# A helical minibinder for Pseudomonas aeruginosa holo-ACP synthase

A surface that mixes exposed hydrophobic side chains with charges of both signs poses a difficult chemical problem: a binder must cover the nonpolar patches without stripping water from charges it cannot pair. The site studied on holo-ACP synthase from Pseudomonas aeruginosa was of this kind, with aromatic, acidic and basic residues spread over helices, a strand and a glycine-rich loop.

Target sequence: MPESIIKGHGLDIVDVDEFATLFSGEKITFLSRYFTEKELSATPNDQRRFSRLAGRFAAKEATLKALMTAWGDGVSFTDVEILNHSTGAPWVRLHRKLDALAKDKGISEFHISISHTEKLAVASSIAISAS

Starting minibinder, 71 residues: MSSKEKFEKEFEEFMRKEVEKYLKGSKSEDSFDKLEDKLLKKLRELMDKYGVSSSDFQLKFISFMILVDSQ

Predicted structure:
Amino acid sequence: MPESIIKGHGLDIVDVDEFATLFSGEKITFLSRYFTEKELSATPNDQRRFSRLAGRFAAKEATLKALMTAWGDGVSFTDVEILNHSTGAPWVRLHRKLDALAKDKGISEFHISISHTEKLAVASSIAISAS
Amino acid sequence: MSSKEKFEKEFEEFMRKEVEKYLKGSKSEDSFDKLEDKLLKKLRELMDKYGVSSSDFQLKFISFMILVDSQ
Repeated sequence: MPESIIKGHGLDIVDVDEFATLFSGEKITFLSRYFTEKELSATPNDQRRFSRLAGRFAAKEATLKALMTAWGDGVSFTDVEILNHSTGAPWVRLHRKLDALAKDKGISEFHISISHTEKLAVASSIAISAS
Repeated sequence: MSSKEKFEKEFEEFMRKEVEKYLKGSKSEDSFDKLEDKLLKKLRELMDKYGVSSSDFQLKFISFMILVDSQ
């Protein structure tokens, strides 16, 4: 017997090299416009940092698509926070207008999957209702 | 001209006008945030008008905002 209803689904693909190039050199300071401090501190500063961040960026886009809304008009990239459970599995925390929108739509959680290669990061987000 | 090409042309023209205003005024984090919000609102408007997906332009938009900040 199903205990939840799918309210939306989003998918996004991000080119890892293009993403990394955007934030190279002095442009690294722009990461804080698109990621929270918690997201940045939780991402290890190793060779795969940008593929992981590209995956989280894709997850933000996928989640916005699952909500059937768009960036702008008071909705920023940091209003979708992609975090990890102790198991390593990703999960979503929404802020401000997006949190209110999700509640208005009866959405209680998002199921997220992120995968990446050296070249591409892919994410899906499924919006789930409690009822 | 395709719907995507019309979208890109109209958005580029809007961006050019707004960036010119921004560069002539007092630059601050607040004015940069307002520019970004205005451009994102217009982006959404034009995507709806021409039926274009948002995912195609997010990195291009971010690239442009980074370029504007470097001026």

All complexes were modeled and all binding outcomes predicted from them; nothing was measured. Each mutant was made from, and compared with, the baseline, meaning the best design at that point.

## Helix 3 and the loop before it

L59N/D69E probably impaired binding and was discarded. Binder Leu59 had rested against target Glu18, Leu22 and Phe57, and binder Asp69 against target Phe30. The mutant could not be placed reliably, so its contacts were unknown. A polar amide plausibly suited the largely nonpolar surroundings of position 59 poorly, although the two substitutions were not tested apart.

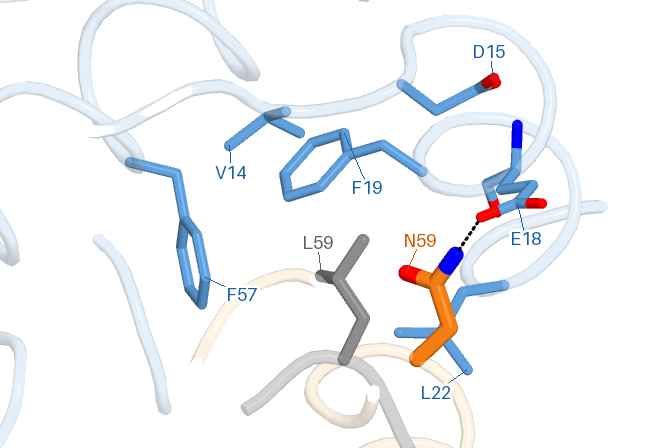
L59N near target Glu18, Phe19, Leu22 and Phe57, with the old side chain in gray, the new one in orange and target residues in blue. Only one of the repeated predictions is pictured each time, with dashes for its possible hydrogen bonds; the text counts only contacts that most of the models share.

If edited by S53D, the binder was expected to bind more strongly, and this mutant became the baseline. Ser53, in the binder loop, had lacked a steady partner, whereas the aspartate formed a salt bridge with target Lys65. The new charge pair apparently outweighed the accompanying loss of the bridge between binder Lys41 and target Asp73.

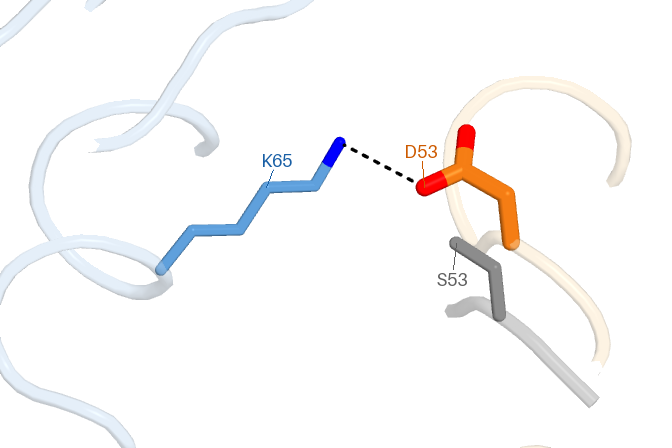
S53D beside target Lys65.

The D33Q/I62N mutant was assessed next, and its predicted binding was far weaker than that of the baseline. Binder Asp33 had paired with target Arg33, while binder Ile62 had sat among target Leu22, Phe23, Tyr34 and Phe57. No dependable complex emerged. Removing a charge and putting an amide into an aromatic pocket could each have been costly.

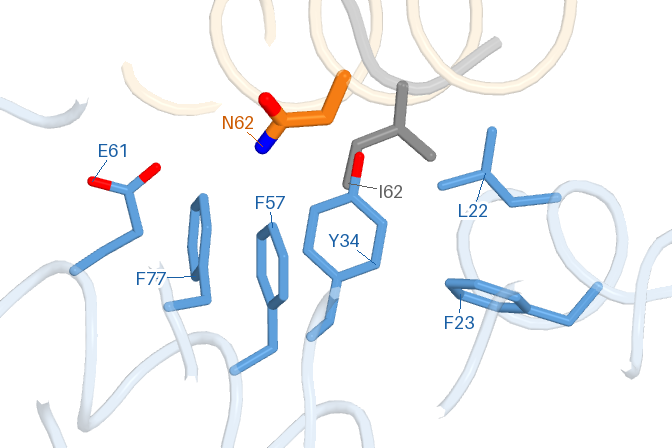
I62N among target Leu22, Phe23, Tyr34 and Phe57.

D53G/I66T weakened predicted binding and was set aside. It removed the carboxylate facing target Lys65 and put a smaller, more polar residue where binder Ile66 had met target Leu22, Lys27 and Phe30. Either loss might have been responsible, as the mutant's position on the target was uncertain.

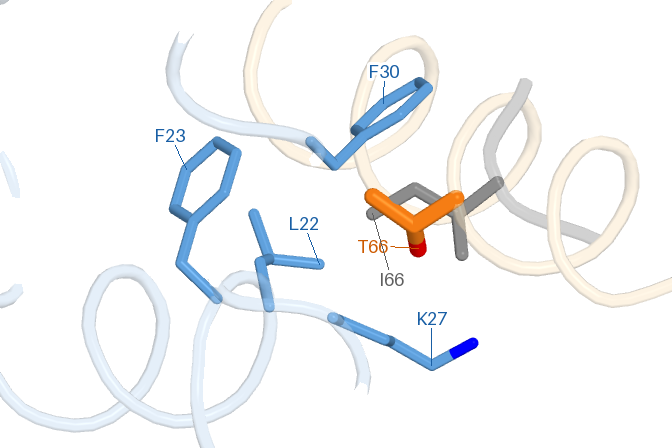
I66T near target Leu22, Phe23, Lys27 and Phe30.

## Helix 2 and the glycine-rich target loop

The D33W/D37Y substitutions greatly reduced predicted affinity. Besides the salt bridge from binder Asp33 to target Arg33, the baseline had hydrogen bonds from binder Asp37 to the backbone of target Asp73 and Gly74. A compact carboxylate can accept such bonds even near another acid, and bulky aromatic rings presumably could reproduce neither role. The model settled on no clear binding mode.

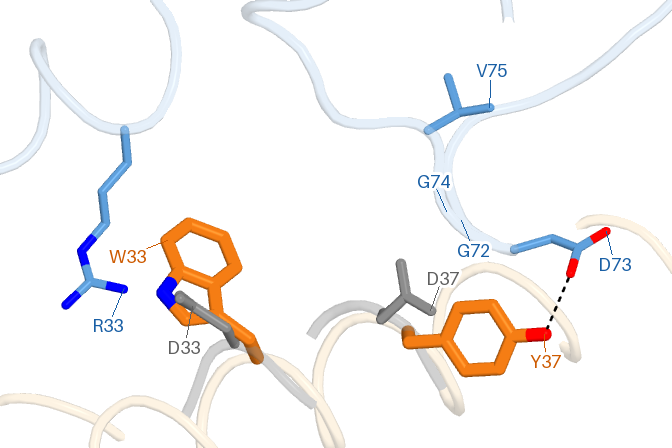
D33W and D37Y near target Arg33, Gly72, Asp73 and Gly74.

L40Y/D69A probably improved binding, and both substitutions were carried forward. Binder Tyr40 kept the leucine's contacts with target Trp71 and Gly72 but not Phe77, and binder Ala69 still met target Phe30. Binder Ile62 and Ile66 newly reached target Phe77 and Phe23, respectively, while helix 2 gave up other contacts, including a hydrogen bond from its Glu36 to target Tyr34. These exchanges did not clearly explain the gain. A ring against the target tryptophan, or the removal of a charge beside target Phe30, may have helped.

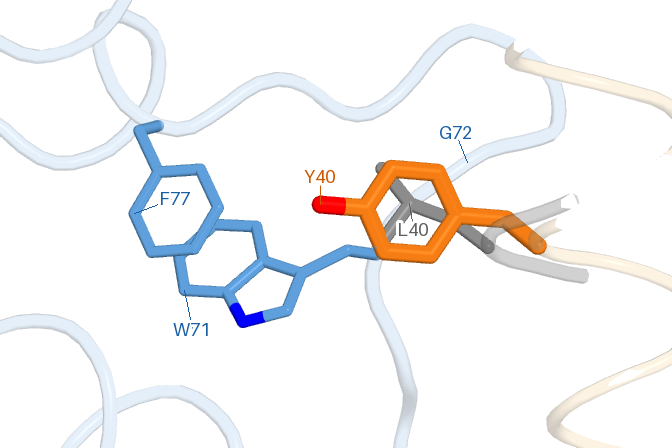
L40Y beside target Trp71, Gly72 and Phe77.

With K41R, the binder was predicted to hold the target more strongly, and the baseline was updated. Binder Lys41 no longer had a persistent contact, but arginine lay against target Asp73 and formed a salt bridge with it. Binder Arg44 also gained a bridge to that aspartate. The longer reach and broad guanidinium group of arginine likely made the carboxylate easier to engage.

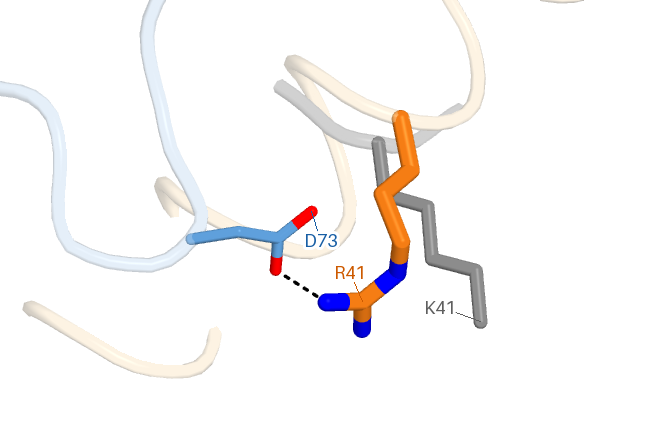
K41R beside target Asp73.

For the E36N/R41G/L59I mutant, computed binding fell far below that of the baseline. The substitutions removed the charges that had paired with target Arg33 and Asp73, and altered the branching of binder Leu59, then lying against target Glu18, Phe19 and Phe57. Glycine may also have destabilized helix 2. Without a trustworthy complex or separate mutants, the cost of the conservative L59I could not be judged.

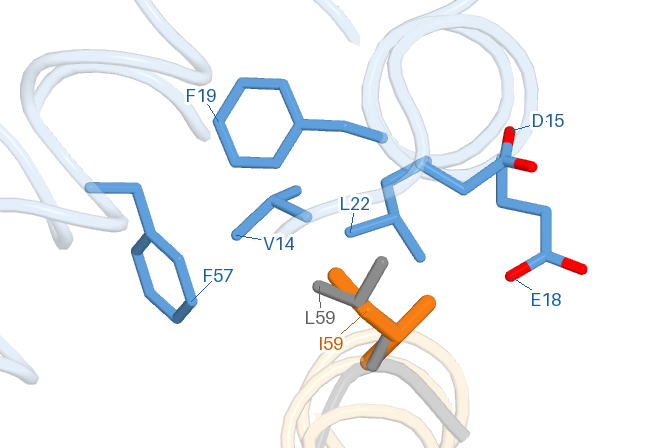
L59I near target Glu18, Phe19, Leu22 and Phe57.

## The aromatic surface from target Trp71 to Phe30

R44N/Q58L improved predicted binding and was adopted. Binder Arg44 had contacted target Ala70 and paired with Asp73; the asparagine instead hydrogen-bonded to the backbone of target Trp71. Binder Gln58 had lain against target Glu61, whereas leucine reached target Phe57, Trp71 and Phe77. Nearby, binder Ser54 gained a hydrogen bond to target Glu61, and binder Ser55 lost one to target Lys65. Burying leucine among aromatic rings was a plausible source of the gain, but neither substitution was isolated.

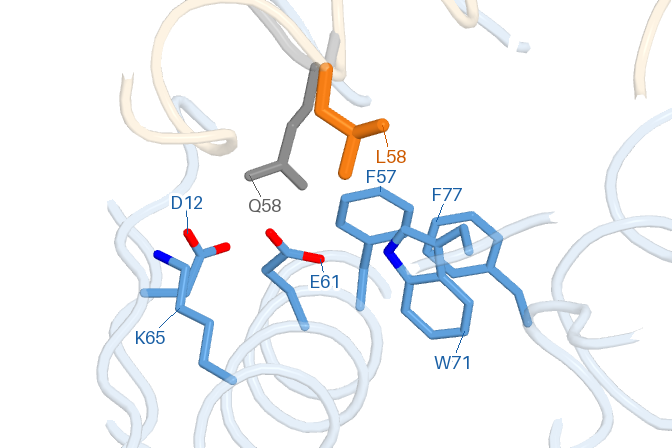
Q58L among target Phe57, Glu61, Trp71 and Phe77.

The D33E/I66Q substitutions reduced modeled affinity. Although it kept the negative charge, binder Glu33 lost the bridge to target Arg33, suggesting that side-chain length mattered. Binder Ile66 had spanned target Leu22, Phe23, Lys27 and Phe30, of which glutamine retained only Phe30. That ring also exchanged its contact with binder Ala69 for one with Ile62. As with threonine earlier, a polar residue seemed a poor cover for this patch.

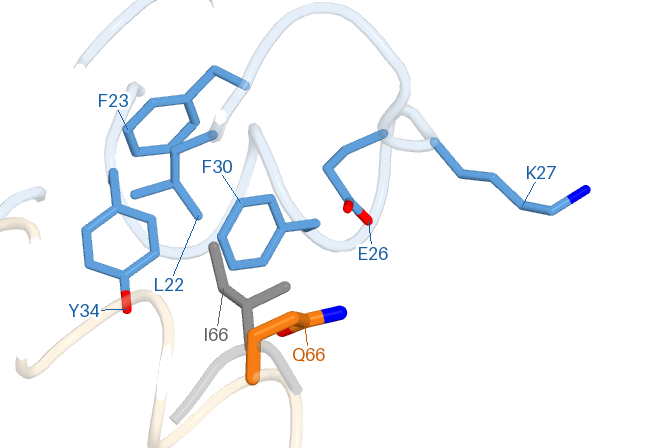
I66Q near target Leu22, Phe23, Lys27 and Phe30.

S54R probably made little difference to binding, and the baseline stood. In place of the serine's hydrogen bond to target Glu61, arginine made a salt bridge to it, lay along it and target Trp71, and hydrogen-bonded to the backbone of target Thr69. Binder Ser55 also gained hydrogen bonds to target Asp12 and Lys65. The cost of desolvating and ordering a long, charged side chain may have offset these additions.

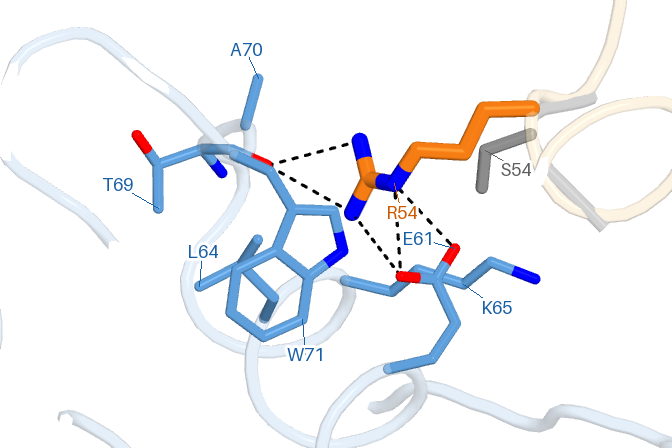
S54R near target Glu61, Lys65, Thr69 and Trp71.

If given L58Y/I66Y, the binder was expected to bind far less strongly. Binder Tyr58 met target Glu61 and Trp71 but lost Phe57 and Phe77, while binder Tyr66 kept target Lys27 and Phe30 but lost Leu22 and Phe23. The rings appeared too large or too polar for the recesses that the aliphatic side chains had occupied. Gains elsewhere, including the restored bond from binder Glu36 to target Tyr34, evidently did not compensate.

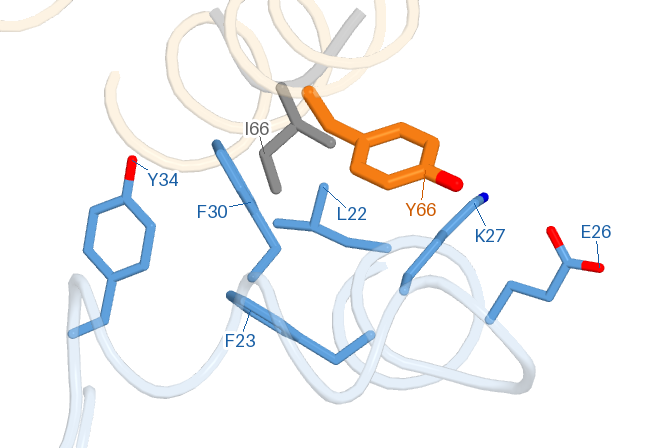
I66Y near target Leu22, Phe23, Lys27 and Phe30.

## The Trp71 loop of the target and the charged rim

When the N44F mutant was assessed, its predicted binding was on par with the baseline, so asparagine was kept. Phenylalanine exchanged the hydrogen bond to the backbone of target Trp71 for nonpolar contact with target Ala70 and Trp71. Binder position 44 thus seemed to accept either way of engaging the loop.

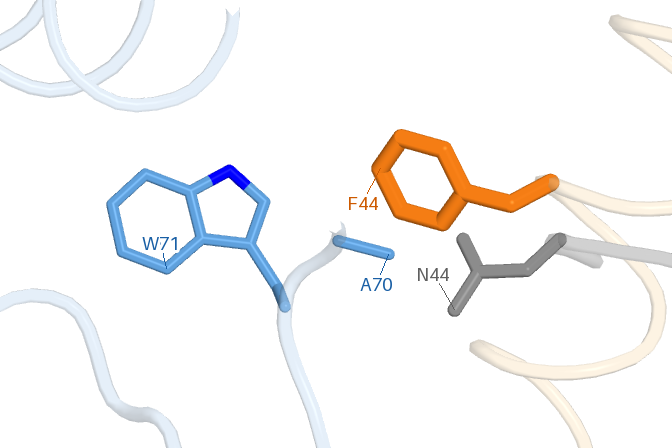
N44F beside target Ala70 and Trp71.

Y40D/R41E sharply weakened predicted binding. Binder Tyr40 had covered target Trp71 and Gly72, and binder Arg41 had paired with target Asp73. The mutant had no well-defined placement, but it likely suffered from losing aromatic cover while presenting more acids to an already acidic loop.

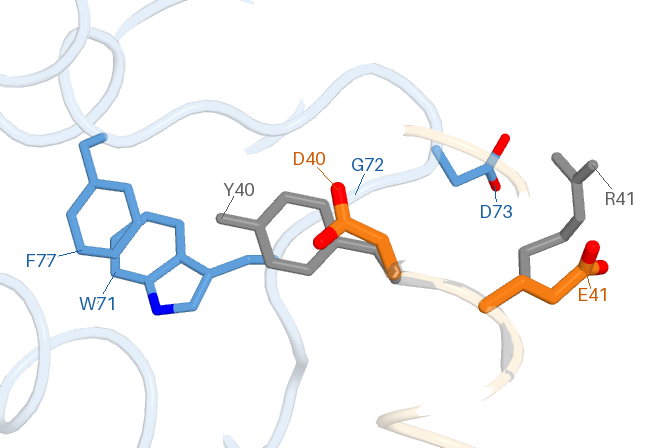
Y40D and R41E near target Trp71, Gly72, Asp73 and Phe77.

The S31N/S54R/D56P substitutions enhanced predicted affinity and were carried forward together. Binder Arg54 again engaged target Glu61, Trp71 and the Thr69 backbone, while binder positions 31 and 56 had no lasting target contact before or after. Binder Ser55 gained a hydrogen bond to target Glu61, although binder Asp53 now lay near that like charge and binder Leu58 lost target Phe57 and Phe77. Because S54R alone had been neutral, the arginine's contacts did not by themselves explain the gain. Proline, often well accommodated in a helix's first turn, may have steadied the start of helix 3, but a contribution from binder Asn31 could not be excluded.

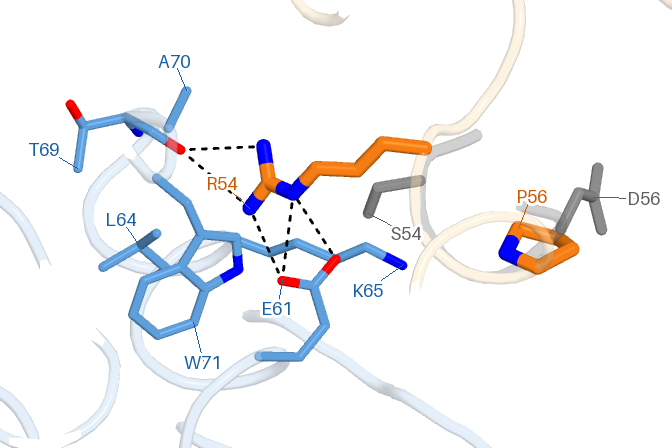
S54R and D56P with target Glu61, Lys65, Thr69 and Trp71.

F32M/E36I/D53L probably impaired binding severely. Binder Phe32 had leaned on target Arg33 and binder Glu36 had formed a salt bridge with it, but methionine and isoleucine only grazed it. Binder Leu53 could not replace the bridge to target Lys65, and neighboring Arg54 lost its bond to the target Thr69 backbone. Binder Leu58 regained target Phe57 and Phe77, apparently too little to offset leaving basic residues without these acidic partners.

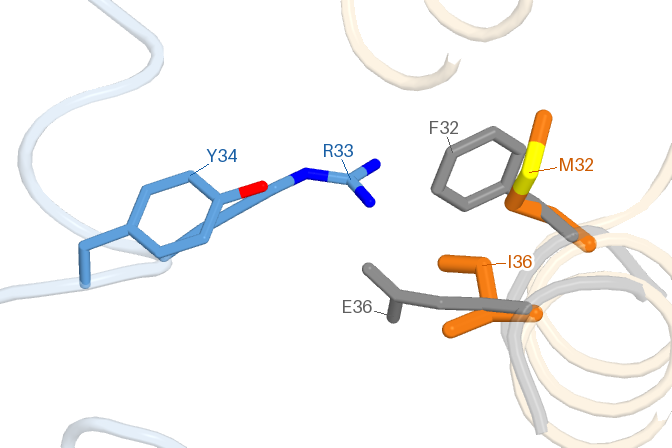
F32M and E36I near target Arg33 and Tyr34.

With E29L/D37S/Y40K, the binder was predicted to bind far less strongly. Binder Leu29 lost the glutamate's marginal contact with target Arg33, and binder Ser37 merely brushed target Asp73, whose backbone the aspartate had hydrogen-bonded. Binder Lys40 still lay against target Trp71 and Gly72 and added a bond to the target Val75 backbone, but binder Ile62 lost target Phe77. Losing the carboxylate at position 37, the ring at position 40, or both may have been decisive.

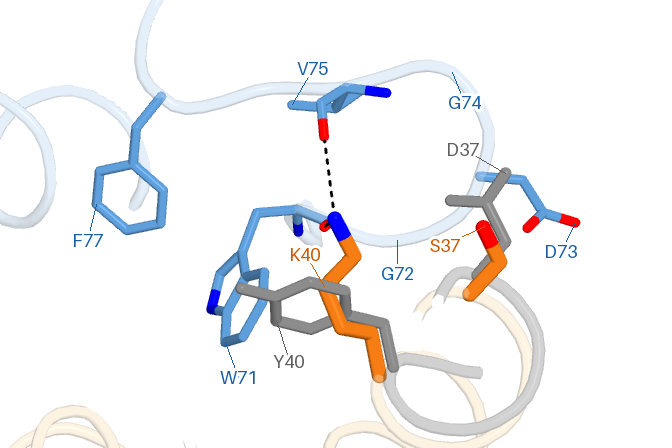
D37S and Y40K near target Trp71, Gly72, Asp73 and Val75.

## The binder surface beyond the interface

The E20A/E45K mutant showed computed binding on par with the baseline and was not retained. Neither binder position, in helices 1 and 2 respectively, had a steady target contact before or after, which probably explained why the changes in charge were tolerated.

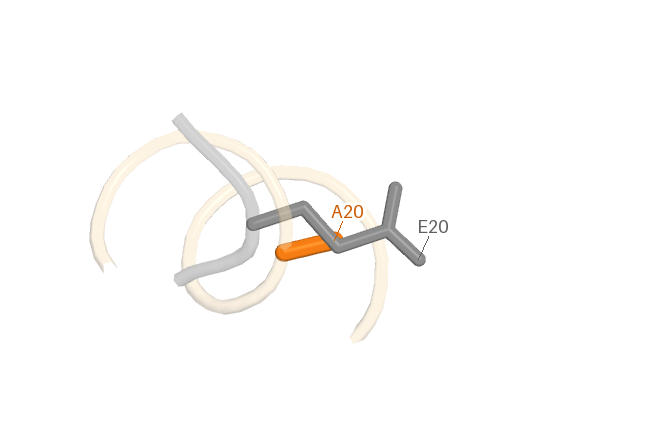
E20A on the binder, with no target residue close enough to be drawn.

## Requirements of the site

The best design carried S31N/L40Y/K41R/R44N/S53D/S54R/D56P/Q58L/D69A. It was predicted to bind far better than the starting design, and its interface was modeled with confidence.

Final sequence: MSSKEKFEKEFEEFMRKEVEKYLKGSKSEDNFDKLEDKLYRKLNELMDKYGVDRSPFLLKFISFMILVASQ

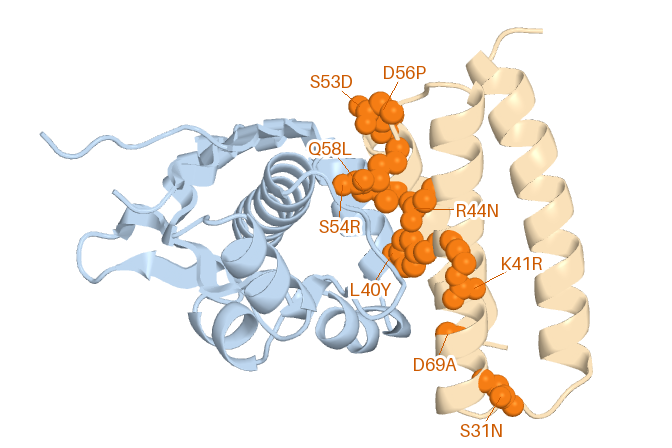
The whole final complex, with the target in pale blue, the binder in pale orange and side chains that differ from the start as orange spheres.

The predictions favored an aliphatic face on binder helix 3, with Leu58, Leu59, Ile62 and Ile66 covering the target's aromatic surface and a small Ala69 beside target Phe30. On helix 2, they favored Phe32, Asp33 and Glu36 around target Arg33, followed by binder Asp37 against the target loop backbone, binder Tyr40 over target Trp71 and binder Arg41 opposite target Asp73. Binder position 44 accepted asparagine or phenylalanine. In the binder loop, an aspartate at 53 was favored opposite target Lys65, whereas arginine at 54, facing target Glu61, was part of a gain only alongside S31N and D56P.

The predictions disfavored mutants that put polar residues or tyrosines on the aliphatic face, replaced the acids serving target Arg33, Lys65 and the loop backbone, or placed acids at binder positions 40 and 41. Most of these preferences rested on combined substitutions. The clearest individual evidence supported Asp53 and Arg41 in the binder, each of which supplied a complementary charge at the edge of the hydrophobic contact.